Client: The target is allophanate hydrolase from Candidatus Rhodobacter lobularis, possibly one domain of it.
Target sequence: MRQDACAPDYTFHALTVGQVPRPGMLRTTQGAGGAITVELWDMPVTGFGGFMKTIPAPLGIGTITLADGTAVQGFVCEAIACEGAKDITHIADWRKYLAETT
Starting binder, the first parent: SLRRRVERILEEIERAMRVRIAIPGDDEARRAVRRAIARSYREILRGYSEEERRAVRRAIVRRYKRLGIEFTEEDLED

Predicted structure:
Amino acid sequence: MRQDACAPDYTFHALTVGQVPRPGMLRTTQGAGGAITVELWDMPVTGFGGFMKTIPAPLGIGTITLADGTAVQGFVCEAIACEGAKDITHIADWRKYLAETT
Amino acid sequence: SLRRRVERILEEIERAMRVRIAIPGDDEARRAVRRAIARSYREILRGYSEEERRAVRRAIVRRYKRLGIEFTEEDLED
């Protein structure tokens, strides 16, 4: 796995999914978001269907634009989940957010 | 030979179409991706002999270790 950043096109929220804190990425106006830190993982395409079945609402998979302009698949969230959730776009990094809240 | 057969299997796996997934670093996403990768390899390997599966599993573990991803051979067993 390799660490990278998204284009600055995403909001980032601390959600609760089944009593577990999880990050929510949501595309916003181009350039108006944060360059969210992500990890890039490769899997065989035959594993993607089974992977999709394990993802709980309000999370999903969408197309993520990386800082270099390339597109990959990645975790996003439904917009409704961001209502009332803490906006952590200015932190832009889940592990950094967790470290700050412990 | 077993060695040549294993090399051929690894070459086929390397040529397989892959999906690149961006995750935001949370433990649940990491676990989900790891499980999906492991399941995919277990399914790919079902068509081979036990001897071939064992050798290929060891090679897969080494590959992901170089990428900073720890699997065990048990993760890749049925």
Everything said here about structure and binding is inferred by computation, not observed. What does the edit Ala22Gln do, in the binder's first strand?

Consultant: It scores level with the parent, so Ala22 stays. Ala22 touches the target's Val38, and its backbone pairs with Gln73 and Phe75. Gln22 keeps all that, reaches Leu40, Ile64 and Gly74, and adds a side-chain hydrogen bond to the backbone of Phe75. Nearby, though, Arg20 loses its backbone pairing with Gln73, which may offset the gain.

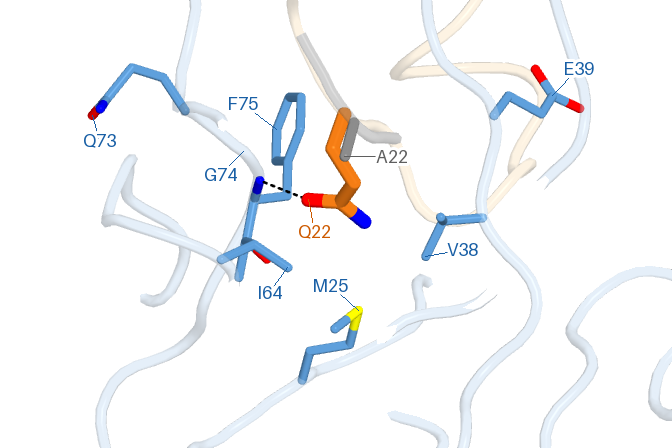
Ala22Gln, with the old side chain in gray, the new one in orange and target residues including Val38, Gln73 and Phe75 in blue. The close-ups each come from a single predicted structure, whose polar contacts are dashed; only those that persist from model to model count as bonds in the text.

Client: Next, two edits in the binder's helix 2: Ala32Gln with Tyr41His. How does the pair fare?

Consultant: The pair scores above the parent and becomes the new parent. Ala32 rests against the target's Phe51; Gln32 instead hydrogen-bonds to Arg22 and to the backbone of Thr54. Tyr41 leans on Pro44, while His41 has no lasting contact. Gln32's polar contacts are a plausible source of the gain, but the edits came together, so neither can be credited alone.

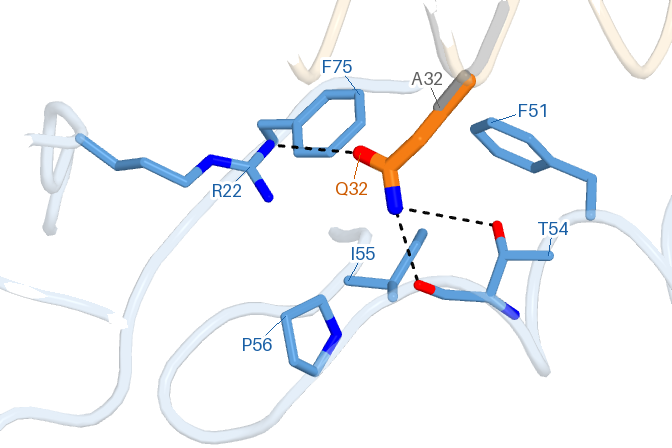
Ala32Gln beside the target's Arg22, Phe51 and Thr54.

Client: And Ile23Arg, at the end of strand 1?

Consultant: That design scores far below the parent, and Ile23 is kept. Ile23 lies against the target's Glu39, Trp41 and Phe75, with its backbone paired to Glu39. Arg23 keeps every one of these contacts and even gains a salt bridge with Glu39. The likely problem is a charged side chain in a spot lined by two aromatic rings, a cost the salt bridge doesn't appear to repay.

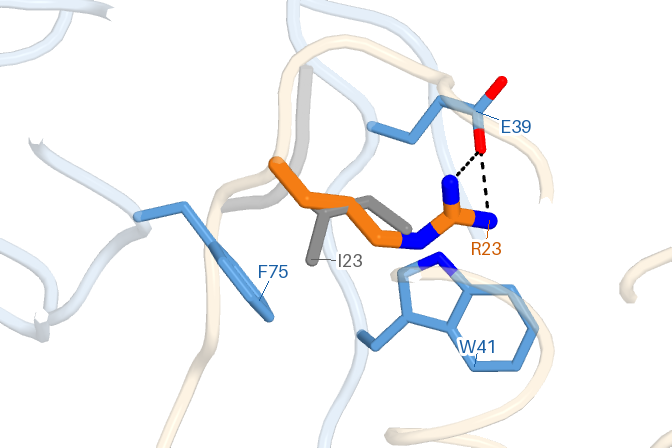
Ile23Arg among the target's Glu39, Trp41 and Phe75.

Client: What about Pro24Ser in the loop after the strand, together with Asp27Pro at the start of helix 2?

Consultant: No real change: the design scores level with the parent, which stays. Pro24 touches the target's Phe12, Pro23 and Phe75, and Ser24 keeps only Phe12. Asp27 has a salt bridge with Arg95, while Pro27 merely grazes Trp94. Gly25's backbone hydrogen bond to Arg95 goes too. The contacts don't explain why so much loss costs so little.

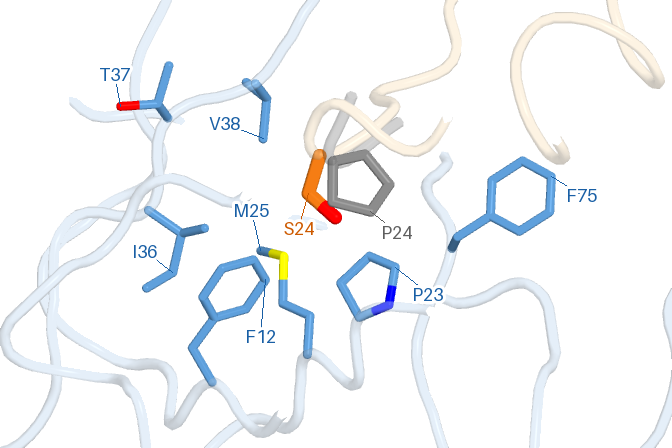
Pro24Ser near the target's Phe12, Pro23 and Phe75.

Client: Arg20His in strand 1, with Arg34Ile in helix 2?

Consultant: Below the parent, so both arginines stay. Arg20 forms a salt bridge with the target's Asp42 and lies along Leu40 and Val72. His20 keeps a hydrogen bond to Asp42 and the backbone pairing with Gln73, but loses the other two contacts. Ile34 still covers Trp41, as Arg34 does. The smaller side chain at 20 may be the weaker partner here, though the pair can't be separated.

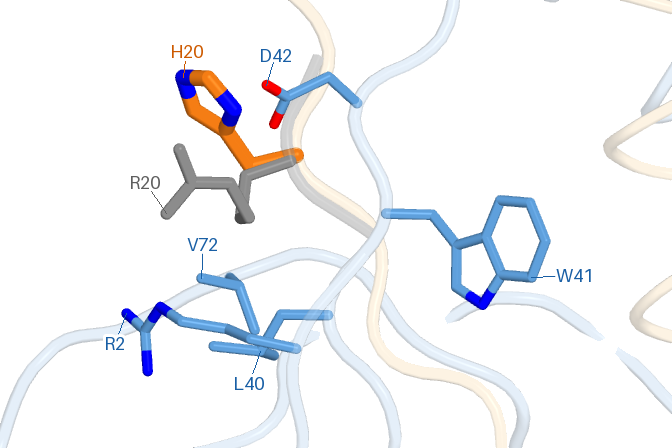
Arg20His beside the target's Leu40, Asp42 and Val72.

Client: Now Ala29Arg and Ile37Tyr, both in helix 2.

Consultant: This one scores far below the parent and is dropped. Ala29 sits on the target's Phe75; Arg29 also reaches Leu59 but comes close to Arg22, a like charge. Tyr37 keeps Ile37's contacts with Trp41 and Met43, and adds a hydrogen bond to the backbone of Asp42. With Tyr37 so well connected, repulsion at Arg29 is a reasonable suspect, but nothing isolates it.

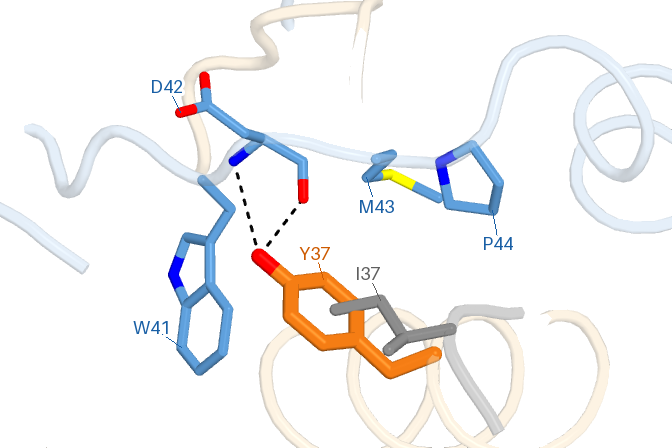
Ile37Tyr against the target's Trp41, Asp42 and Met43.

Client: Gly25Ala in the loop, paired with Arg30Tyr in helix 2?

Consultant: Far below the parent again, and neither edit is carried forward. Gly25 makes a backbone hydrogen bond to the target's Arg95; Ala25 loses it, though it touches Arg95 and Glu39. Arg30 has a salt bridge with Glu39 and lies on Trp41, and Tyr30 keeps only Trp41. Two polar links vanish at once, which may be the cost, but its division between the edits is unknown.

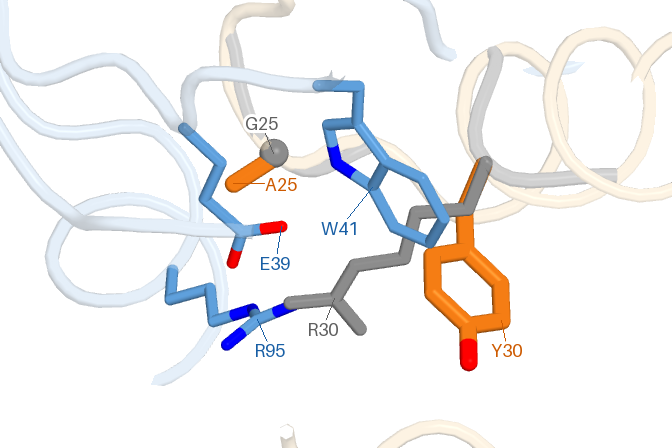
Gly25Ala and Arg30Tyr around the target's Glu39, Trp41 and Arg95.

Client: Arg20Gln in strand 1, with Gln32Glu in helix 2?

Consultant: The design scores level with the parent, which is retained. Gln20 gives up the salt bridge with the target's Asp42 but still covers Leu40 and Val72, unlike His20 earlier. Glu32 trades a hydrogen bond to Arg22 for a salt bridge, losing the link to Thr54's backbone. One charge pair goes as another arrives, so the two may roughly balance.

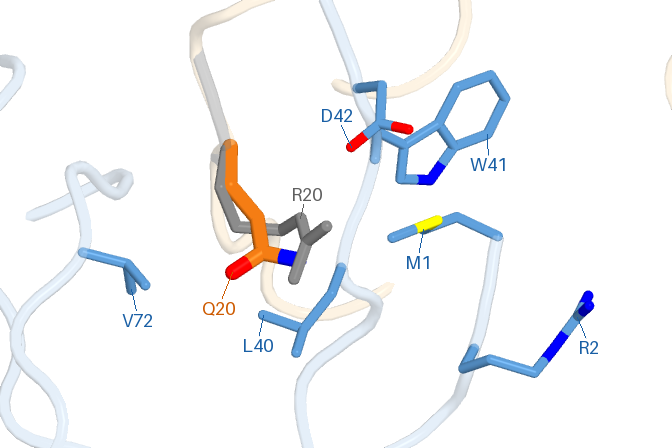
Arg20Gln near the target's Leu40, Asp42 and Val72.

Client: Ala16Ser, at the end of helix 1?

Consultant: Level with the parent, so Ala16 stays. The only contact, before and after, is a backbone hydrogen bond with the target's Val45. The added hydroxyl finds no partner, which fits the lack of change.

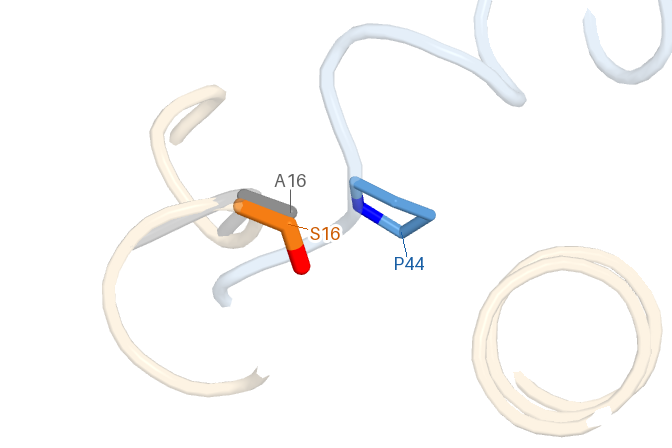
Ala16Ser, with the target's Pro44 nearby.

Client: Ile21Leu in the middle of strand 1, plus Ser40Thr in helix 2?

Consultant: It scores below the parent and goes no further. Leu21 keeps its backbone pairing with the target's Trp41 and its contacts with Met43, Phe51 and Gln73, but no longer rests on Trp41's side chain. Thr40 keeps Ser40's contact with Pro44 and adds Gly47. Either edit could be at fault.

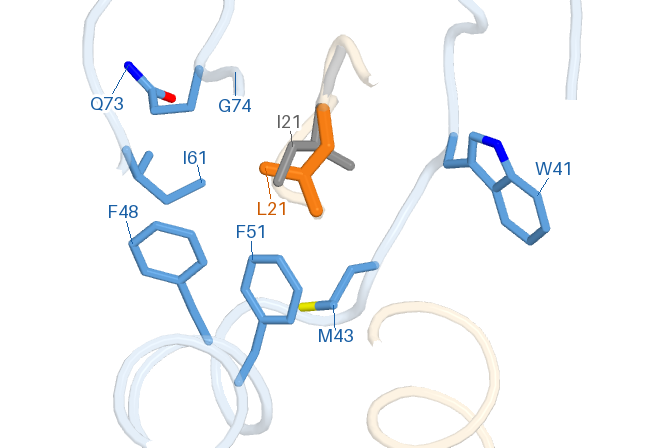
Ile21Leu among the target's Trp41, Met43, Phe51 and Gln73.

Client: The same Ile21Leu, this time with Gln32Arg?

Consultant: This design scores level with the parent, which remains. Leu21 again loses the side-chain contact with the target's Trp41. Arg32 approaches Arg22, a like charge, yet hydrogen-bonds to Thr54, both side chain and backbone. Leu21 therefore needn't be costly, which shifts some suspicion onto Thr40 in the previous design, unless Arg32 is compensating.

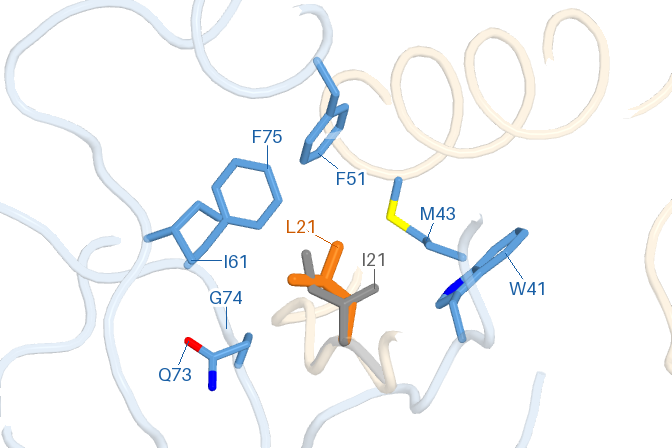
Ile21Leu, with the target's Trp41, Met43, Phe51 and Gly74.

Client: Arg18Tyr at the start of strand 1, with Arg30Asn in helix 2?

Consultant: Nothing gained or lost overall: it scores level, and the parent stands. Arg18 pairs through its backbone with the target's Met43 and touches Val45. Tyr18 gives those up to lie against Asp42, Met43 and Pro44. Asn30 swaps the salt bridge with Glu39 for hydrogen bonds to Glu39 and Trp41. Replacing contacts rather than simply losing them may be why the score holds.

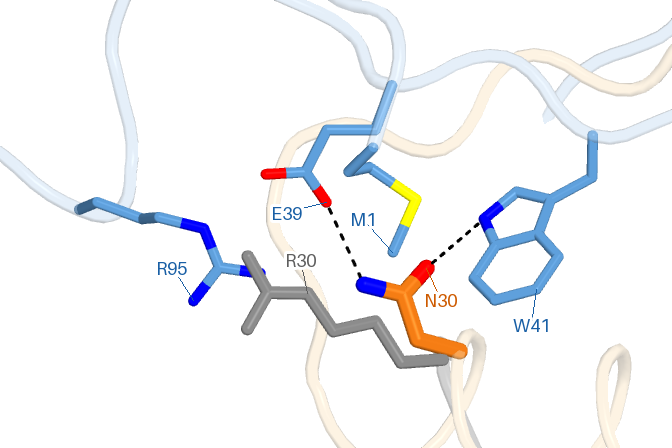
Arg30Asn facing the target's Glu39, Trp41 and Arg95.

Client: And Arg30Lys alone?

Consultant: Also level with the parent, and Arg30 is kept. Lys30 keeps the salt bridge with the target's Glu39, the contact with Trp41 and the nearness to Arg95, a like charge. Same charge, similar reach, similar predicted result.

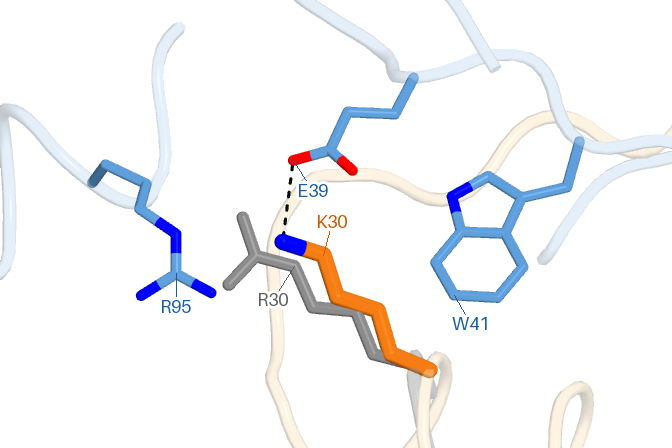
Arg30Lys beside the target's Glu39, Trp41 and Arg95.

Client: Met17Trp in the loop before strand 1, with Ile23Gln?

Consultant: The pair scores far below the parent and is set aside. Met17 touches the target's Asp42, Met43 and Pro44; Trp17 moves to Val45 instead. Gln23 gains a hydrogen bond to Glu39 but loses contact with Trp41. A polar side chain again looks ill-suited to position 23, as Arg23 did alone, though Trp17 may share the blame.

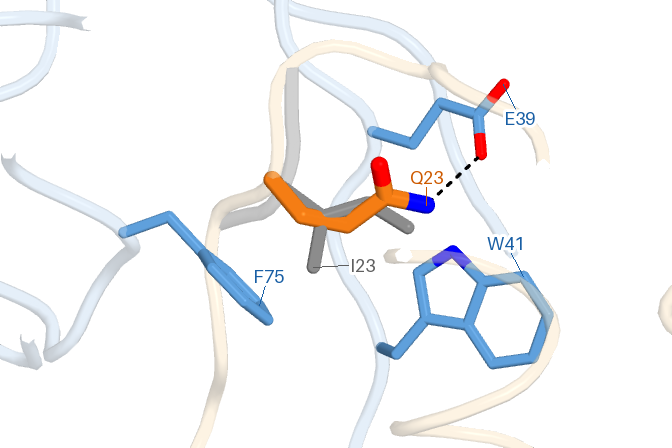
Ile23Gln near the target's Glu39, Trp41 and Phe75.

Client: Glu28Asp, early in helix 2?

Consultant: It scores level with the parent, so Glu28 remains. Both side chains rest against the target's Arg22. The charge is unchanged and only the length differs, which seems to matter little here.

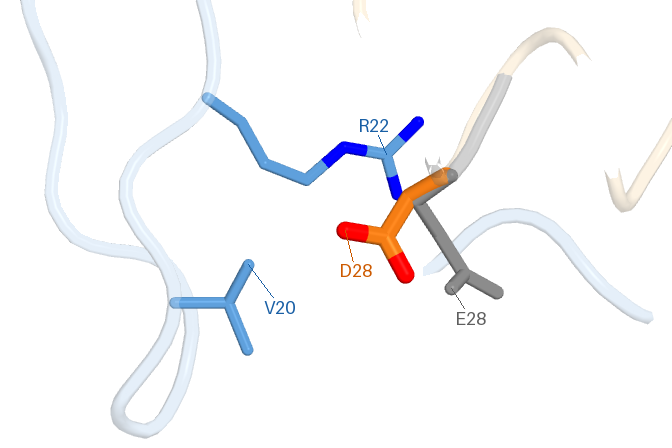
Glu28Asp beside the target's Arg22 and Val20.

Client: Pro24Ala in the loop, with Arg39Glu in helix 2?

Consultant: Once more the score is level, and the parent is unchanged. Ala24 keeps Pro24's contacts with the target's Phe12 and Pro23 but loses Phe75. Residue 39 has no steady target contact with either side chain, so its reversed charge has little to act on.

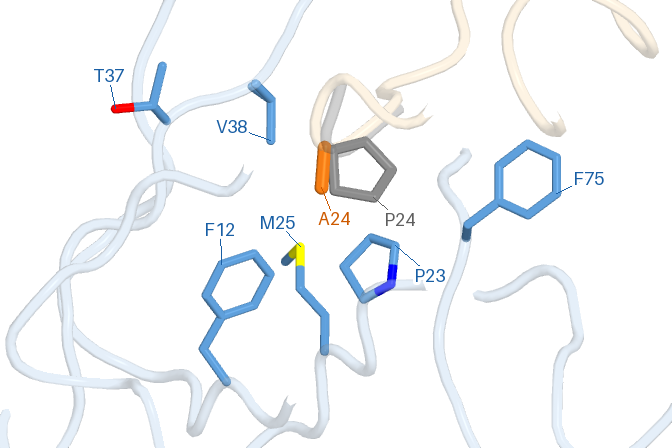
Pro24Ala by the target's Phe12, Pro23 and Phe75.

Client: Val19Arg and Ile21Tyr, both in strand 1?

Consultant: Level with the parent, which is kept. Both backbone pairings, 19 with the target's Met43 and 21 with Trp41, survive. Arg19 loses side-chain contact with Met43 and Phe48 but hydrogen-bonds to Gln73. Tyr21 leaves Trp41's side chain and gains Phe48 and Ile61. The new contacts may make up for those lost, including Arg20's salt bridge with Asp42.

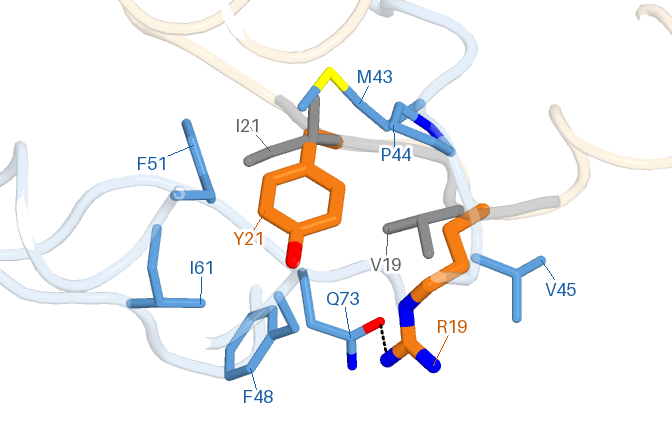
Val19Arg and Ile21Tyr with the target's Met43, Phe48, Ile61 and Gln73.

Client: Ser40Gly, in helix 2?

Consultant: This design scores above the parent and becomes the new parent. Ser40 touches the target's Pro44. Gly40 gives that up, and its backbone hydrogen-bonds to Thr46, while neighboring Ile37 now reaches Pro44. Having no side chain may allow the closer backbone approach.

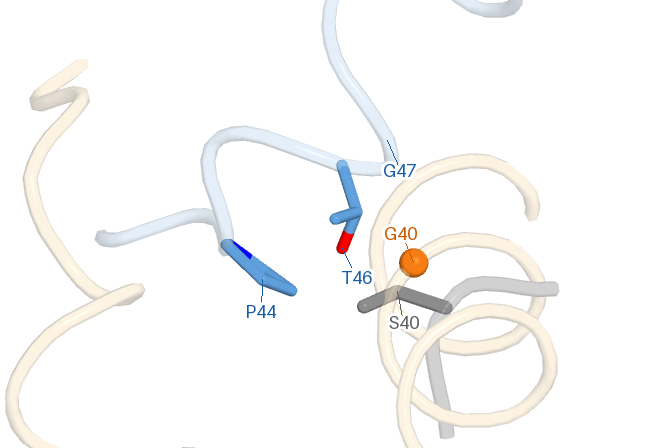
Ser40Gly near the target's Pro44, Thr46 and Gly47.

Client: Ala16Phe at the end of helix 1, with Ile23Lys in strand 1?

Consultant: It scores below the parent, so Ala16 and Ile23 stay. Phe16 keeps the backbone bond to the target's Val45 and adds contact with Val45 and Thr46. Lys23 gains a salt bridge with Glu39 but nears Arg95, a like charge, and Arg30 loses its own salt bridge with Glu39. A charge at 23 is the likelier burden, given Arg23, but Phe16 isn't cleared.

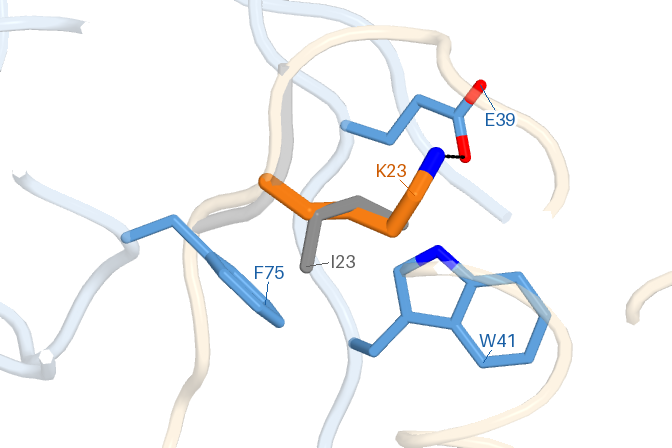
Ile23Lys among the target's Glu39, Trp41 and Phe75.

Client: Which design is best overall?

Consultant: The parent carrying Ala32Gln, Tyr41His and Ser40Gly, which scores far above the starting design. Its predicted interface is modelled with confidence, though whether it binds is unknown.
Final sequence: SLRRRVERILEEIERAMRVRIAIPGDDEARRQVRRAIARGHREILRGYSEEERRAVRRAIVRRYKRLGIEFTEEDLED

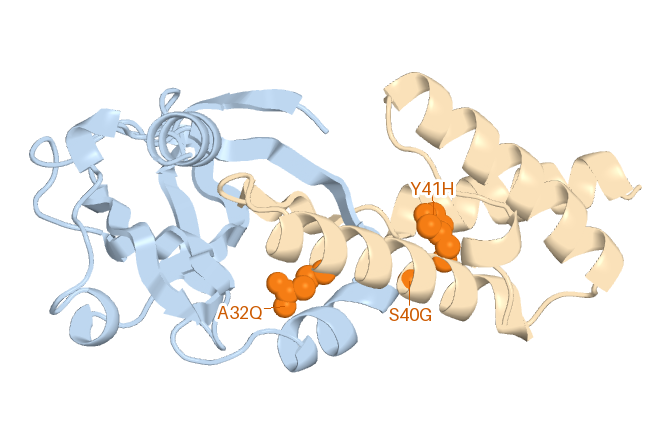
The whole final complex, target in pale blue and binder in pale orange, with side chains that differ from the start as orange spheres.

Client: So what does this target want from a binder?

Consultant: The predictions favor a first strand, residues 19 to 23, whose backbone pairs with the target's strands around Glu39 to Met43 and Gln73 to Phe75. Position 23 wants a greasy side chain such as Ile against Trp41 and Phe75: Arg alone scores far below, and Gln and Lys also fall short in pairs. Position 21 is more forgiving, with Leu and Tyr each holding level in a pair.

On helix 2, position 30 suits Arg or Lys, facing Glu39 and Trp41; Asn holds level in a pair, while Tyr alongside Ala25 does badly. Position 32 appears to suit a polar side chain near Arg22 and Thr54, and position 40 favors Gly, close to Thr46. At position 20, a side chain long enough to cover Leu40 and Val72 seems safer than His.

Above all, avoid putting charge at 23. More tentatively, avoid Arg at 29, near the target's Arg22, and Ala at 25, where Gly's backbone meets Arg95; both were seen only in pairs.